# Mutations in a nanobody directed at sporulation protein YqfC

A tyrosine on a strand of YqfC, a sporulation protein from Eubacteriales, marked the site studied here. Aliphatic residues, a phenylalanine and several lysines shared the surface with it.

Target sequence: MKKNKTKNILIKSIKKGLTEGIELPNEIVLNIPLITIIGKNKIVIENFKNIVQYSNENIKVNTSCGIFEIVGKSLFLKELNKNKILIKGILKQFEFM

Starting nanobody sequence: QVQLVESGGGLVQAGGSLRLSCTASGRTSSIIEIAWFRQAPGKERDRVSAIMWSSGKTWYHDSVKGRFTISRDNAKNTVYLQMNSLKPEDTAVYYCAALVNPNPRTNTLQMYWGQGTQVTVSS

This is the structural model for those sequences.
């Protein structure tokens, strides 16, 4: 893997789309859960390990950063595949335990 | 490891009724929850009703409360969705989904889907 190149480009009078020149390090993206909360009723979790608790009031997801807990009402899994969970419901609280 | 087959869809006039069936086979002892989802053209797939296997607790989306009833027959590994007072907006492909925990030691949940059954409600 070659990471030192982030071009020099990086530092110059640089563009802004994607934090140019010095892209987000692949190592961070590869191993860290990406948790996206959309409104008050949808959470997408990427790069998770497994679900360790499931109920319509409480879902706990194991990640490289610890167990992420979601508390709410009428929670359900809209999608579940190898690296992505889509949870819907009424979200009340969430935190890393 | 779990296979789901839906049946019972069809064409019905507004105000009518249909009963959907979802029959599970395979490692059905690991089922935690079975749910019905639906997807109308141009819309996201959304959950309509569900039943928790251990408790028997049911859930209904507000748009179907009072009209739809979910039930199960454990002897046949079948979940039913009785749909009464059907409206044109109930038109969708209905999917059965099962959430399973095949290995309690690892708690690695899996979700299985049926192929879907079309429900069309004409005005």
């Amino acid at each position: 893997m070659k990471k030192n190149k982030t071009k020099n480009i990086l530092i110059k009078s640089i563009k802004k789309g994607l934090t140019e020149g010095i892209e987000l390090p692949n190592e961070i993206v590869l191993n860290i859960p990406l948790i996206t909360i959309i409104g008050k009723n949808k959470i997408v979790i990427e790069n998770f390990k497994n679900i360790v608790q499931y109920s319509n009031e409480n879902i706990k997801v194991n990640t490289s950063c610890g167990i992420f807990e979601i508390v709410g009402k009428s929670l359900f899994l809209k999608e579940l595949n190898k690296n992505k969970i889509l949870i819907k419901g009424i979200l009340k609280q969430f935190e890393f335990m | 490891q779990v296979q789901l087959v839906e049946s019972g869809g069809g064409l019905v006039q507004a105000g009518g009724s249909l009963r959907l069936s979802c029959t599970a086979s395979g490692r059905t002892s690991s089922i935690i929850e079975i749910a019905w989802f639906r997807q109308a053209p141009g819309k996201e797939r959304d959950r309509v009703s569900a039943i928790m296997w251990s408790s028997g607790k049911t859930w209904y989306h507000d748009s179907v409360k009072g009209r739809f009833t979910i039930s199960r027959d454990n002897a046949k590994n079948t979940v039913y969705l009785q749909m009464n007072s059907l409206k044109p907006e109930d038109t969708a492909v209905y999917y059965c989904a099962a959430l399973v925990n095949p290995n309690p030691r690892t708690n690695t949940l899996q979700m299985y889907w049926g192929q879907g059954t079309q429900v069309t409600v004409s005005s």

All structures and binding outcomes were computational predictions, and none was measured. Numbering is sequential along each chain and follows no antibody scheme.

Initially, the nanobody's CDR1 and CDR3 met target Tyr54, CDR2 reached the loop residues Ser74 and Glu57, and the framework engaged Phe76, Lys78 and Lys88. Each mutant was built from and compared with the best design so far, called the reference. All mutations were in the nanobody.

## 1. K57E and L109Q

Lys57 in CDR2 formed a salt bridge with target Glu57, while Leu109 in CDR3 packed against target Ile51 and Tyr54. The pair was predicted to improve binding and became the reference.

Gln109 still touched Ile51 and hydrogen-bonded to its backbone. Binder Glu44 gained a salt bridge to target Lys88, and binder Arg47 and Trp59 reached target Asn56. These gains may have outweighed placing the new glutamate near target Glu57, a like charge.

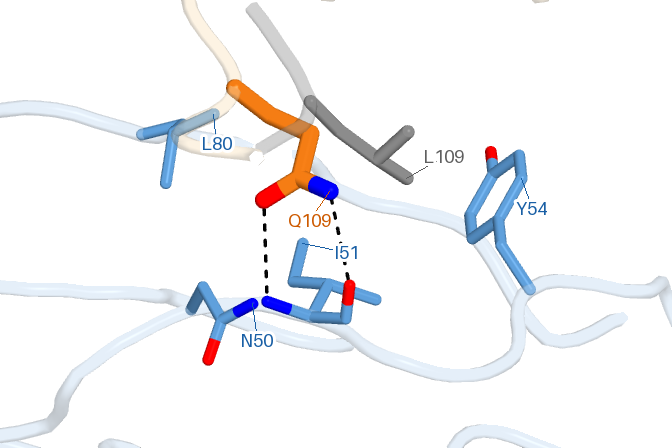
L109Q is shown with the old side chain in gray, the new one in orange and target Asn50, Ile51, Tyr54 and Leu80 in blue. Throughout, dashed lines are the polar contacts of just the one model drawn; some don't hold up in repeat predictions, and the text doesn't count them.

## 2. L99Y and Q109I

In CDR3, Leu99 lay against target Tyr54 and Leu77, and Gln109 bonded to the Ile51 backbone. The predicted effect was negative, so the reference stayed.

Tyr99 added a hydrogen bond to the Leu77 backbone, while Ile109 packed on Ile51 and Tyr54 and bonded to Ile51 through its main chain. Despite further new contacts, the Lys88 and Asn56 interactions gained in mutant 1 disappeared, possibly explaining the decline.

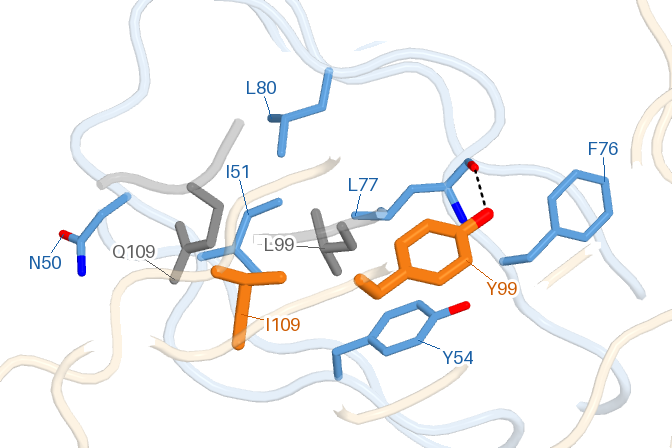
Q109I and L99Y are shown with target Ile51, Tyr54 and Leu77.

## 3. E33S and T106Y

Glu33 in CDR1 both packed against and hydrogen-bonded to target Tyr54, whereas Thr106 in CDR3 only grazed target Asn50. These mutations were predicted to impair binding severely.

No reliable complex emerged. Serine may have been too short to reach Tyr54, although the bulky tyrosine at 106 could also have interfered.

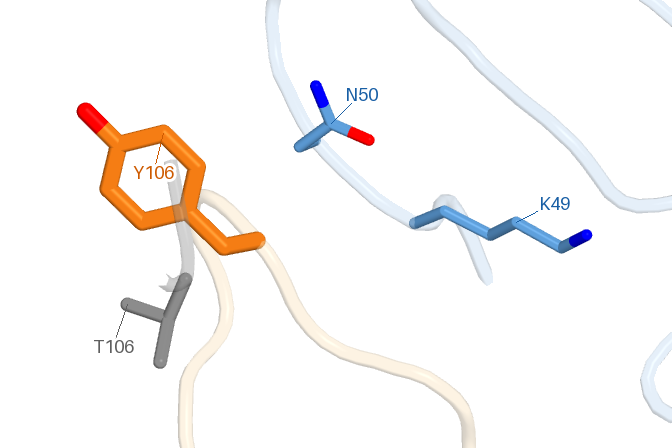
T106Y is shown beside target Lys49 and Asn50.

## 4. E33Y and Q109N

This mutant altered two hydrogen-bonding residues: Glu33, paired with target Tyr54, and Gln109, paired with the Ile51 backbone. Its predicted effect was strongly negative.

The nanobody could not be placed with confidence. Tyrosine removed the carboxylate at 33, and asparagine shortened the amide's reach at 109, so either bond might have been lost.

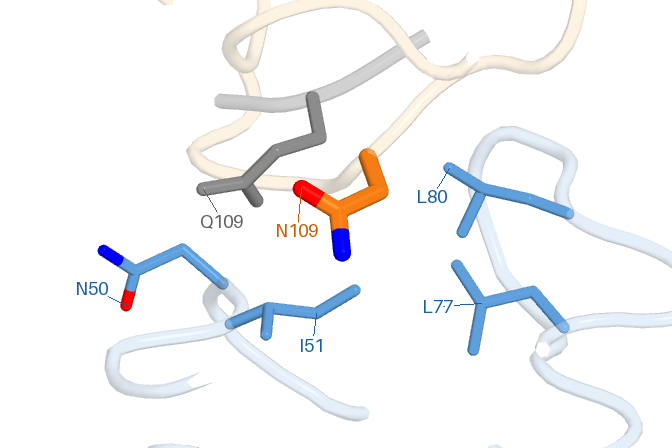
Q109N is overlaid on the reference pose near target Asn50, Ile51, Leu77 and Leu80.

## 5. M52G and M111L

In the reference, Met52 of CDR2 rested on target Tyr54, and Met111 of CDR3 on target Leu77 and Leu80. Replacing both was predicted to impair binding greatly.

The binding mode was unresolved. Glycine offered no side chain to cover the ring, and branched leucine may have fitted less well than flexible methionine.

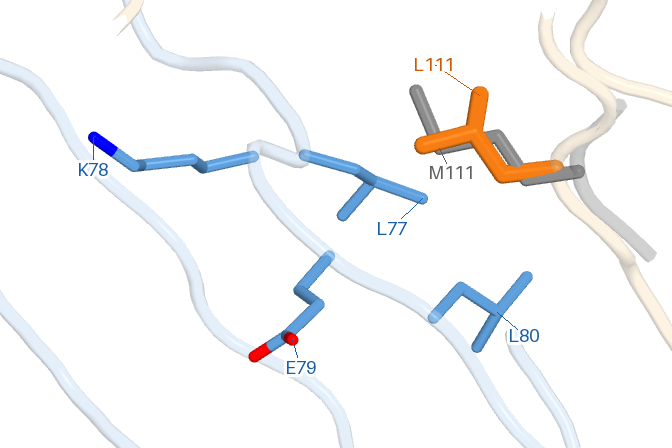
M111L is superimposed on the reference pose beside target Leu77 through Leu80.

## 6. M52L and W59N

Both sites lay in CDR2, where Met52 touched target Tyr54 and Trp59 covered target Asn56 and Ser74, hydrogen-bonding to the serine. A large negative effect was predicted.

No dependable structure resulted. Asparagine can form hydrogen bonds but lacks the indole's broad surface, a plausible cost that could not be separated from that of M52L.

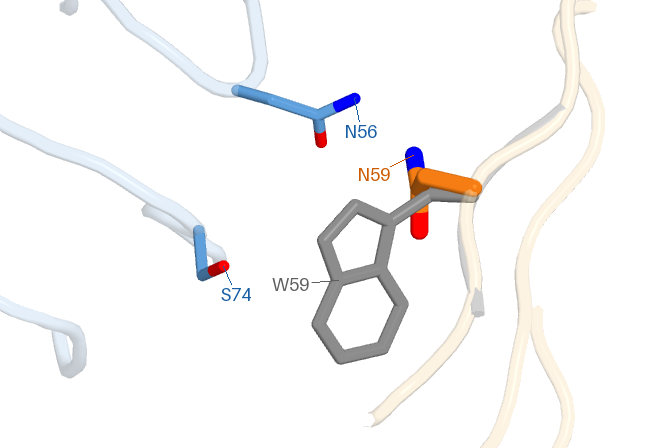
W59N is laid onto the reference pose with target Asn56 and Ser74.

## 7. N107S and M111K

Asn107 in CDR3 made a backbone hydrogen bond with target Asn50, and Met111 contacted target Leu77 and Leu80. The combination was predicted to impair binding sharply.

Its placement was uncertain. Lysine would have brought a charge to two leucines, close to target Lys78, while serine might have altered the loop's shape.

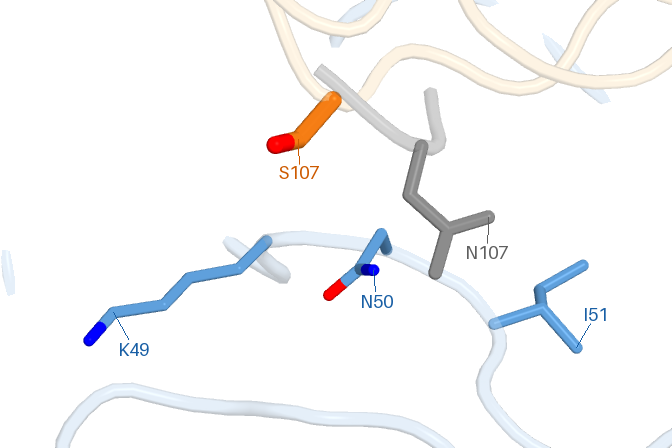
N107S is overlaid on the reference pose beside target Lys49, Asn50 and Ile51.

## 8. Q109F and M111I

Gln109 bonded to the backbone of target Ile51, and Met111 sat on target Leu77 and Leu80. Here the predicted effect was negative.

Ile111 retained both leucine contacts, and Phe109 packed on Ile51 without the hydrogen bond. The backbone bond to target Asn50 moved from binder Asn107 to Thr106. Loss of the glutamine amide was a plausible cause, though it was not tested alone.

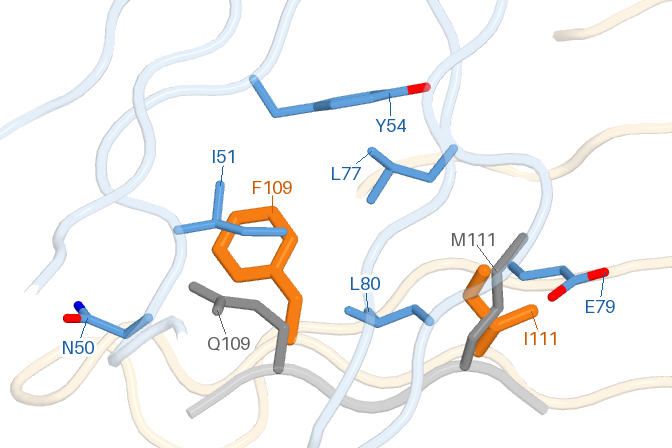
M111I and Q109F are shown with target Ile51, Leu77 and Leu80.

## 9. L99I and T108I

Within CDR3, Leu99 packed against target Tyr54 and Leu77, while Thr108 brushed target Asn50. These mutations were predicted to improve binding, and both were carried into a new reference.

Ile99 kept the same partners, Ile108 lightly touched target Lys49 and Asn50, and binder Met111 gained contact with target Glu79. A subtly better fit of the loop was possible, but the contacts did not identify the responsible mutation.

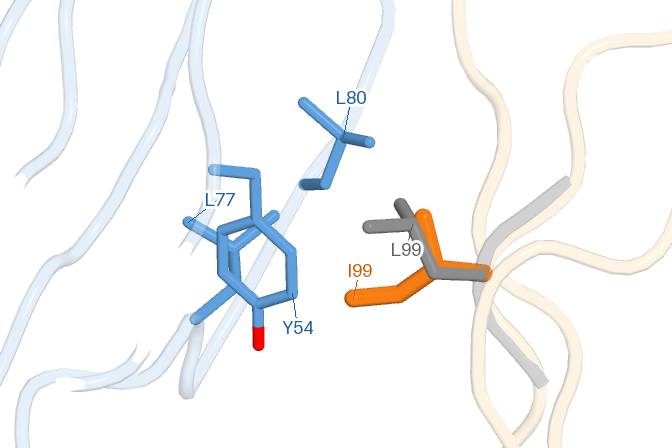
L99I is shown among target Tyr54, Leu77 and Leu80.

## 10. Q109G and M111K

Gln109 engaged target Ile51, and Met111 now spanned target Leu77, Glu79 and Leu80. The predicted effect was large and negative.

Both replacements made only glancing contacts, and the nanobody shifted. CDR1 and CDR2 found new contacts, but framework Phe37 left target Phe76, and Glu44 lost its salt bridges to target Lys42 and Lys78. The two CDR3 side chains may therefore have helped position the framework.

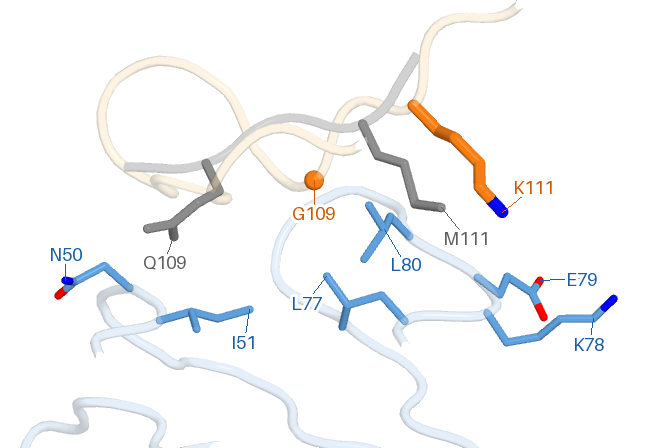
M111K and Q109G are shown near target Ile51, Leu77, Lys78 and Leu80.

## 11. E33G and W59Y

Glu33 bonded to target Tyr54, and Trp59 lay over target Asn56 and Ser74. Changing them together was predicted to impair binding heavily.

No trustworthy pose was obtained. Glycine could not replace the carboxylate, and tyrosine, though aromatic, may not have reproduced the indole's shape or hydrogen bond.

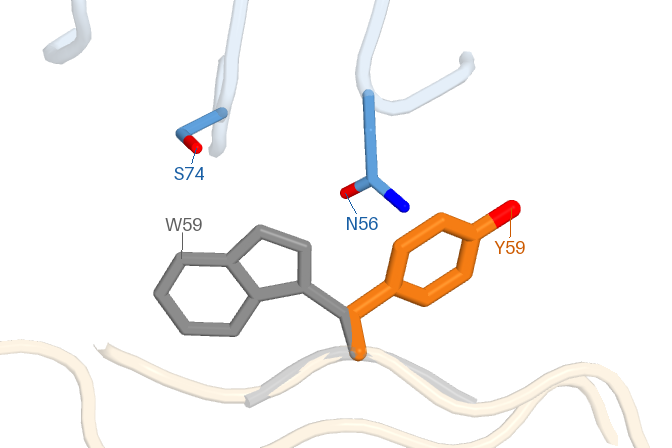
W59Y is superimposed on the reference pose with target Asn56 and Ser74.

## 12. E33A and Q109H

The original side chains hydrogen-bonded to target Tyr54 and the Ile51 backbone, respectively. Again, the predicted effect was strongly negative.

The complex was poorly defined. Alanine had no polar group to offer Tyr54, and histidine's rigid ring may have been unable to mimic glutamine.

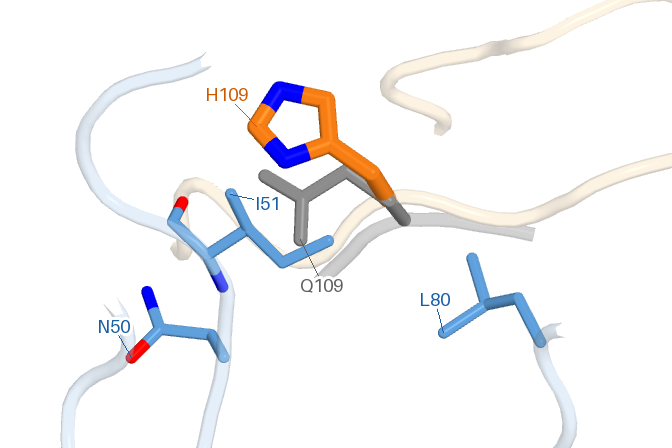
Q109H is laid onto the reference pose near target Asn50, Ile51 and Leu80.

## 13. E33P and M52L

Glu33 and Met52 both packed against target Tyr54, with the glutamate also supplying a hydrogen bond. This pair was predicted to impair binding substantially.

No confident arrangement was found. Both contacts with the ring were probably disturbed, and proline may also have strained the backbone.

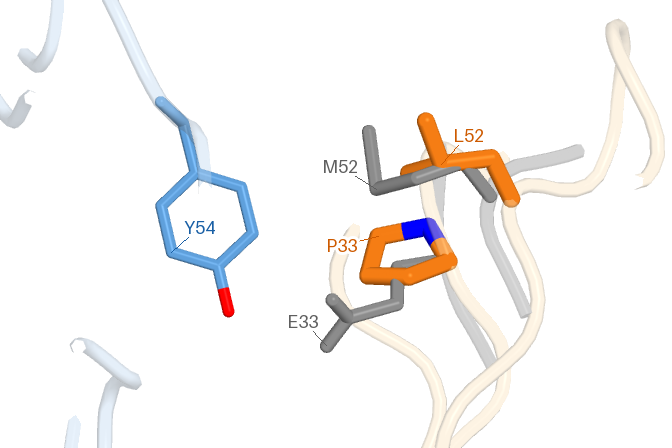
E33P and M52L are overlaid on the reference pose around target Tyr54.

## 14. I99V and I108L

Ile99 contacted target Tyr54 and Leu77, whereas Ile108 skimmed target Lys49 and Asn50. A strongly negative effect was predicted.

Val99 kept both partners, Leu108 packed on Asn50, and binder Thr106 gained a backbone bond to Asn50. However, binder Glu44, Met52 and Trp59 lost contact with target Lys42, Tyr54 and Asn56, respectively. Small changes in CDR3 shape may have spread across the interface.

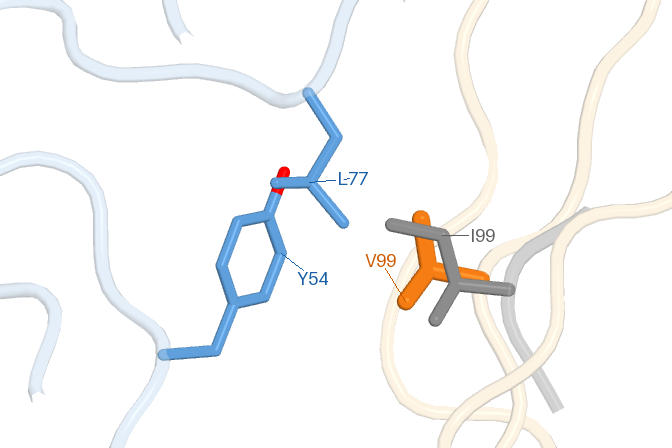
I99V is shown with target Tyr54 and Leu77.

## 15. W59D and I108V

Trp59 covered target Asn56 and Ser74, and Ile108 lay at the fringe near target Lys49 and Asn50. The mutant was predicted to impair binding markedly.

Its orientation could not be established. Aspartate removed the aromatic surface and added negative charge near a loop bearing target Glu57, making it the likelier, though unproven, cause.

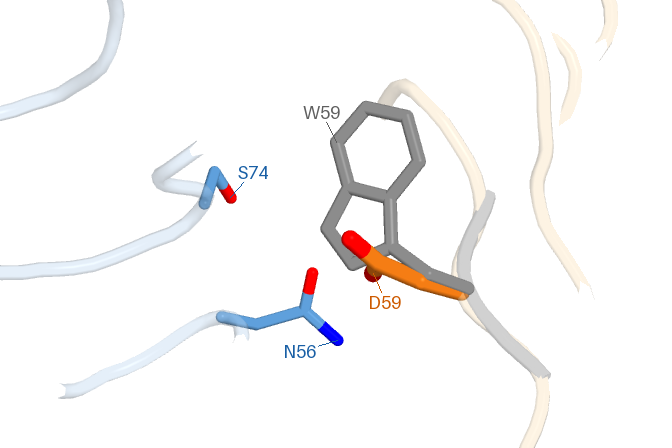
W59D is superimposed on the reference pose beside target Asn56 and Ser74.

## 16. N107H and Q109M

Asn107 and Gln109 made backbone hydrogen bonds with target Asn50 and Ile51, respectively. The predicted effect was sharply negative.

His107 only grazed those residues, while Met109 packed against Ile51 and Tyr54. Both hydrogen bonds were gone, suggesting that extra nonpolar contact did not compensate for polar attachment to this strand.

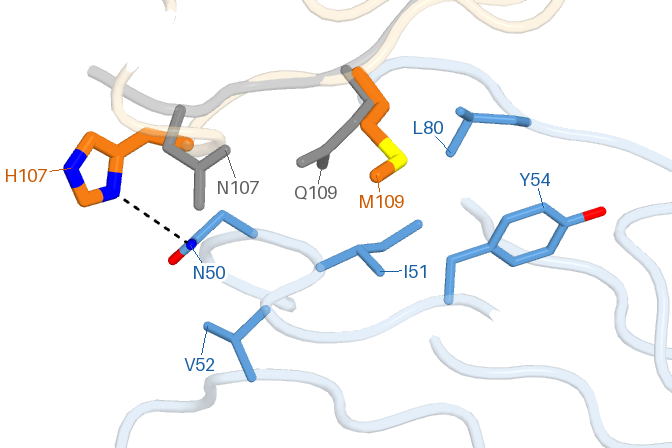
Q109M and N107H are shown with target Asn50, Ile51 and Tyr54.

## The best design and the preferences of the site

Mutant 9, carrying K57E, L99I, T108I and L109Q, was the best overall. It was predicted to bind far better than the starting nanobody, with a confidently modelled interface.

Final sequence: QVQLVESGGGLVQAGGSLRLSCTASGRTSSIIEIAWFRQAPGKERDRVSAIMWSSGETWYHDSVKGRFTISRDNAKNTVYLQMNSLKPEDTAVYYCAAIVNPNPRTNIQQMYWGQGTQVTVSS

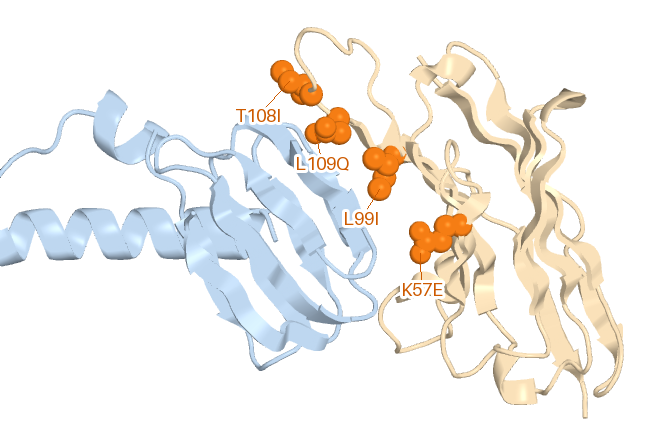
The final complex is shown with the target in pale blue, the binder in pale orange and side chains differing from the start as orange spheres.

Because mutations came in pairs, individual preferences remained inferences. The predictions favored surrounding target Tyr54 with a hydrogen-bonding glutamate at binder position 33, methionine at 52 and isoleucine at 99. They favored Trp59 over target Asn56 and Ser74, and flexible, nonpolar Met111 against target Leu77 and Leu80. Along target Asn50 and Ile51, the preferred design used Asn107 and Gln109 for backbone hydrogen bonds, with Ile108 at the edge. Its unmutated framework placed Phe37 and Arg47 on target Phe76, and acidic Glu44 among target Lys42, Lys78 and Lys88.

The predictions disfavored every mutant that replaced binder Glu33, Met52, Trp59, Asn107, Gln109 or Met111. They argued in particular against putting charge on the target's leucine patch, shrinking the side chains around Tyr54, or trading the hydrogen bond to Ile51 for hydrophobic bulk.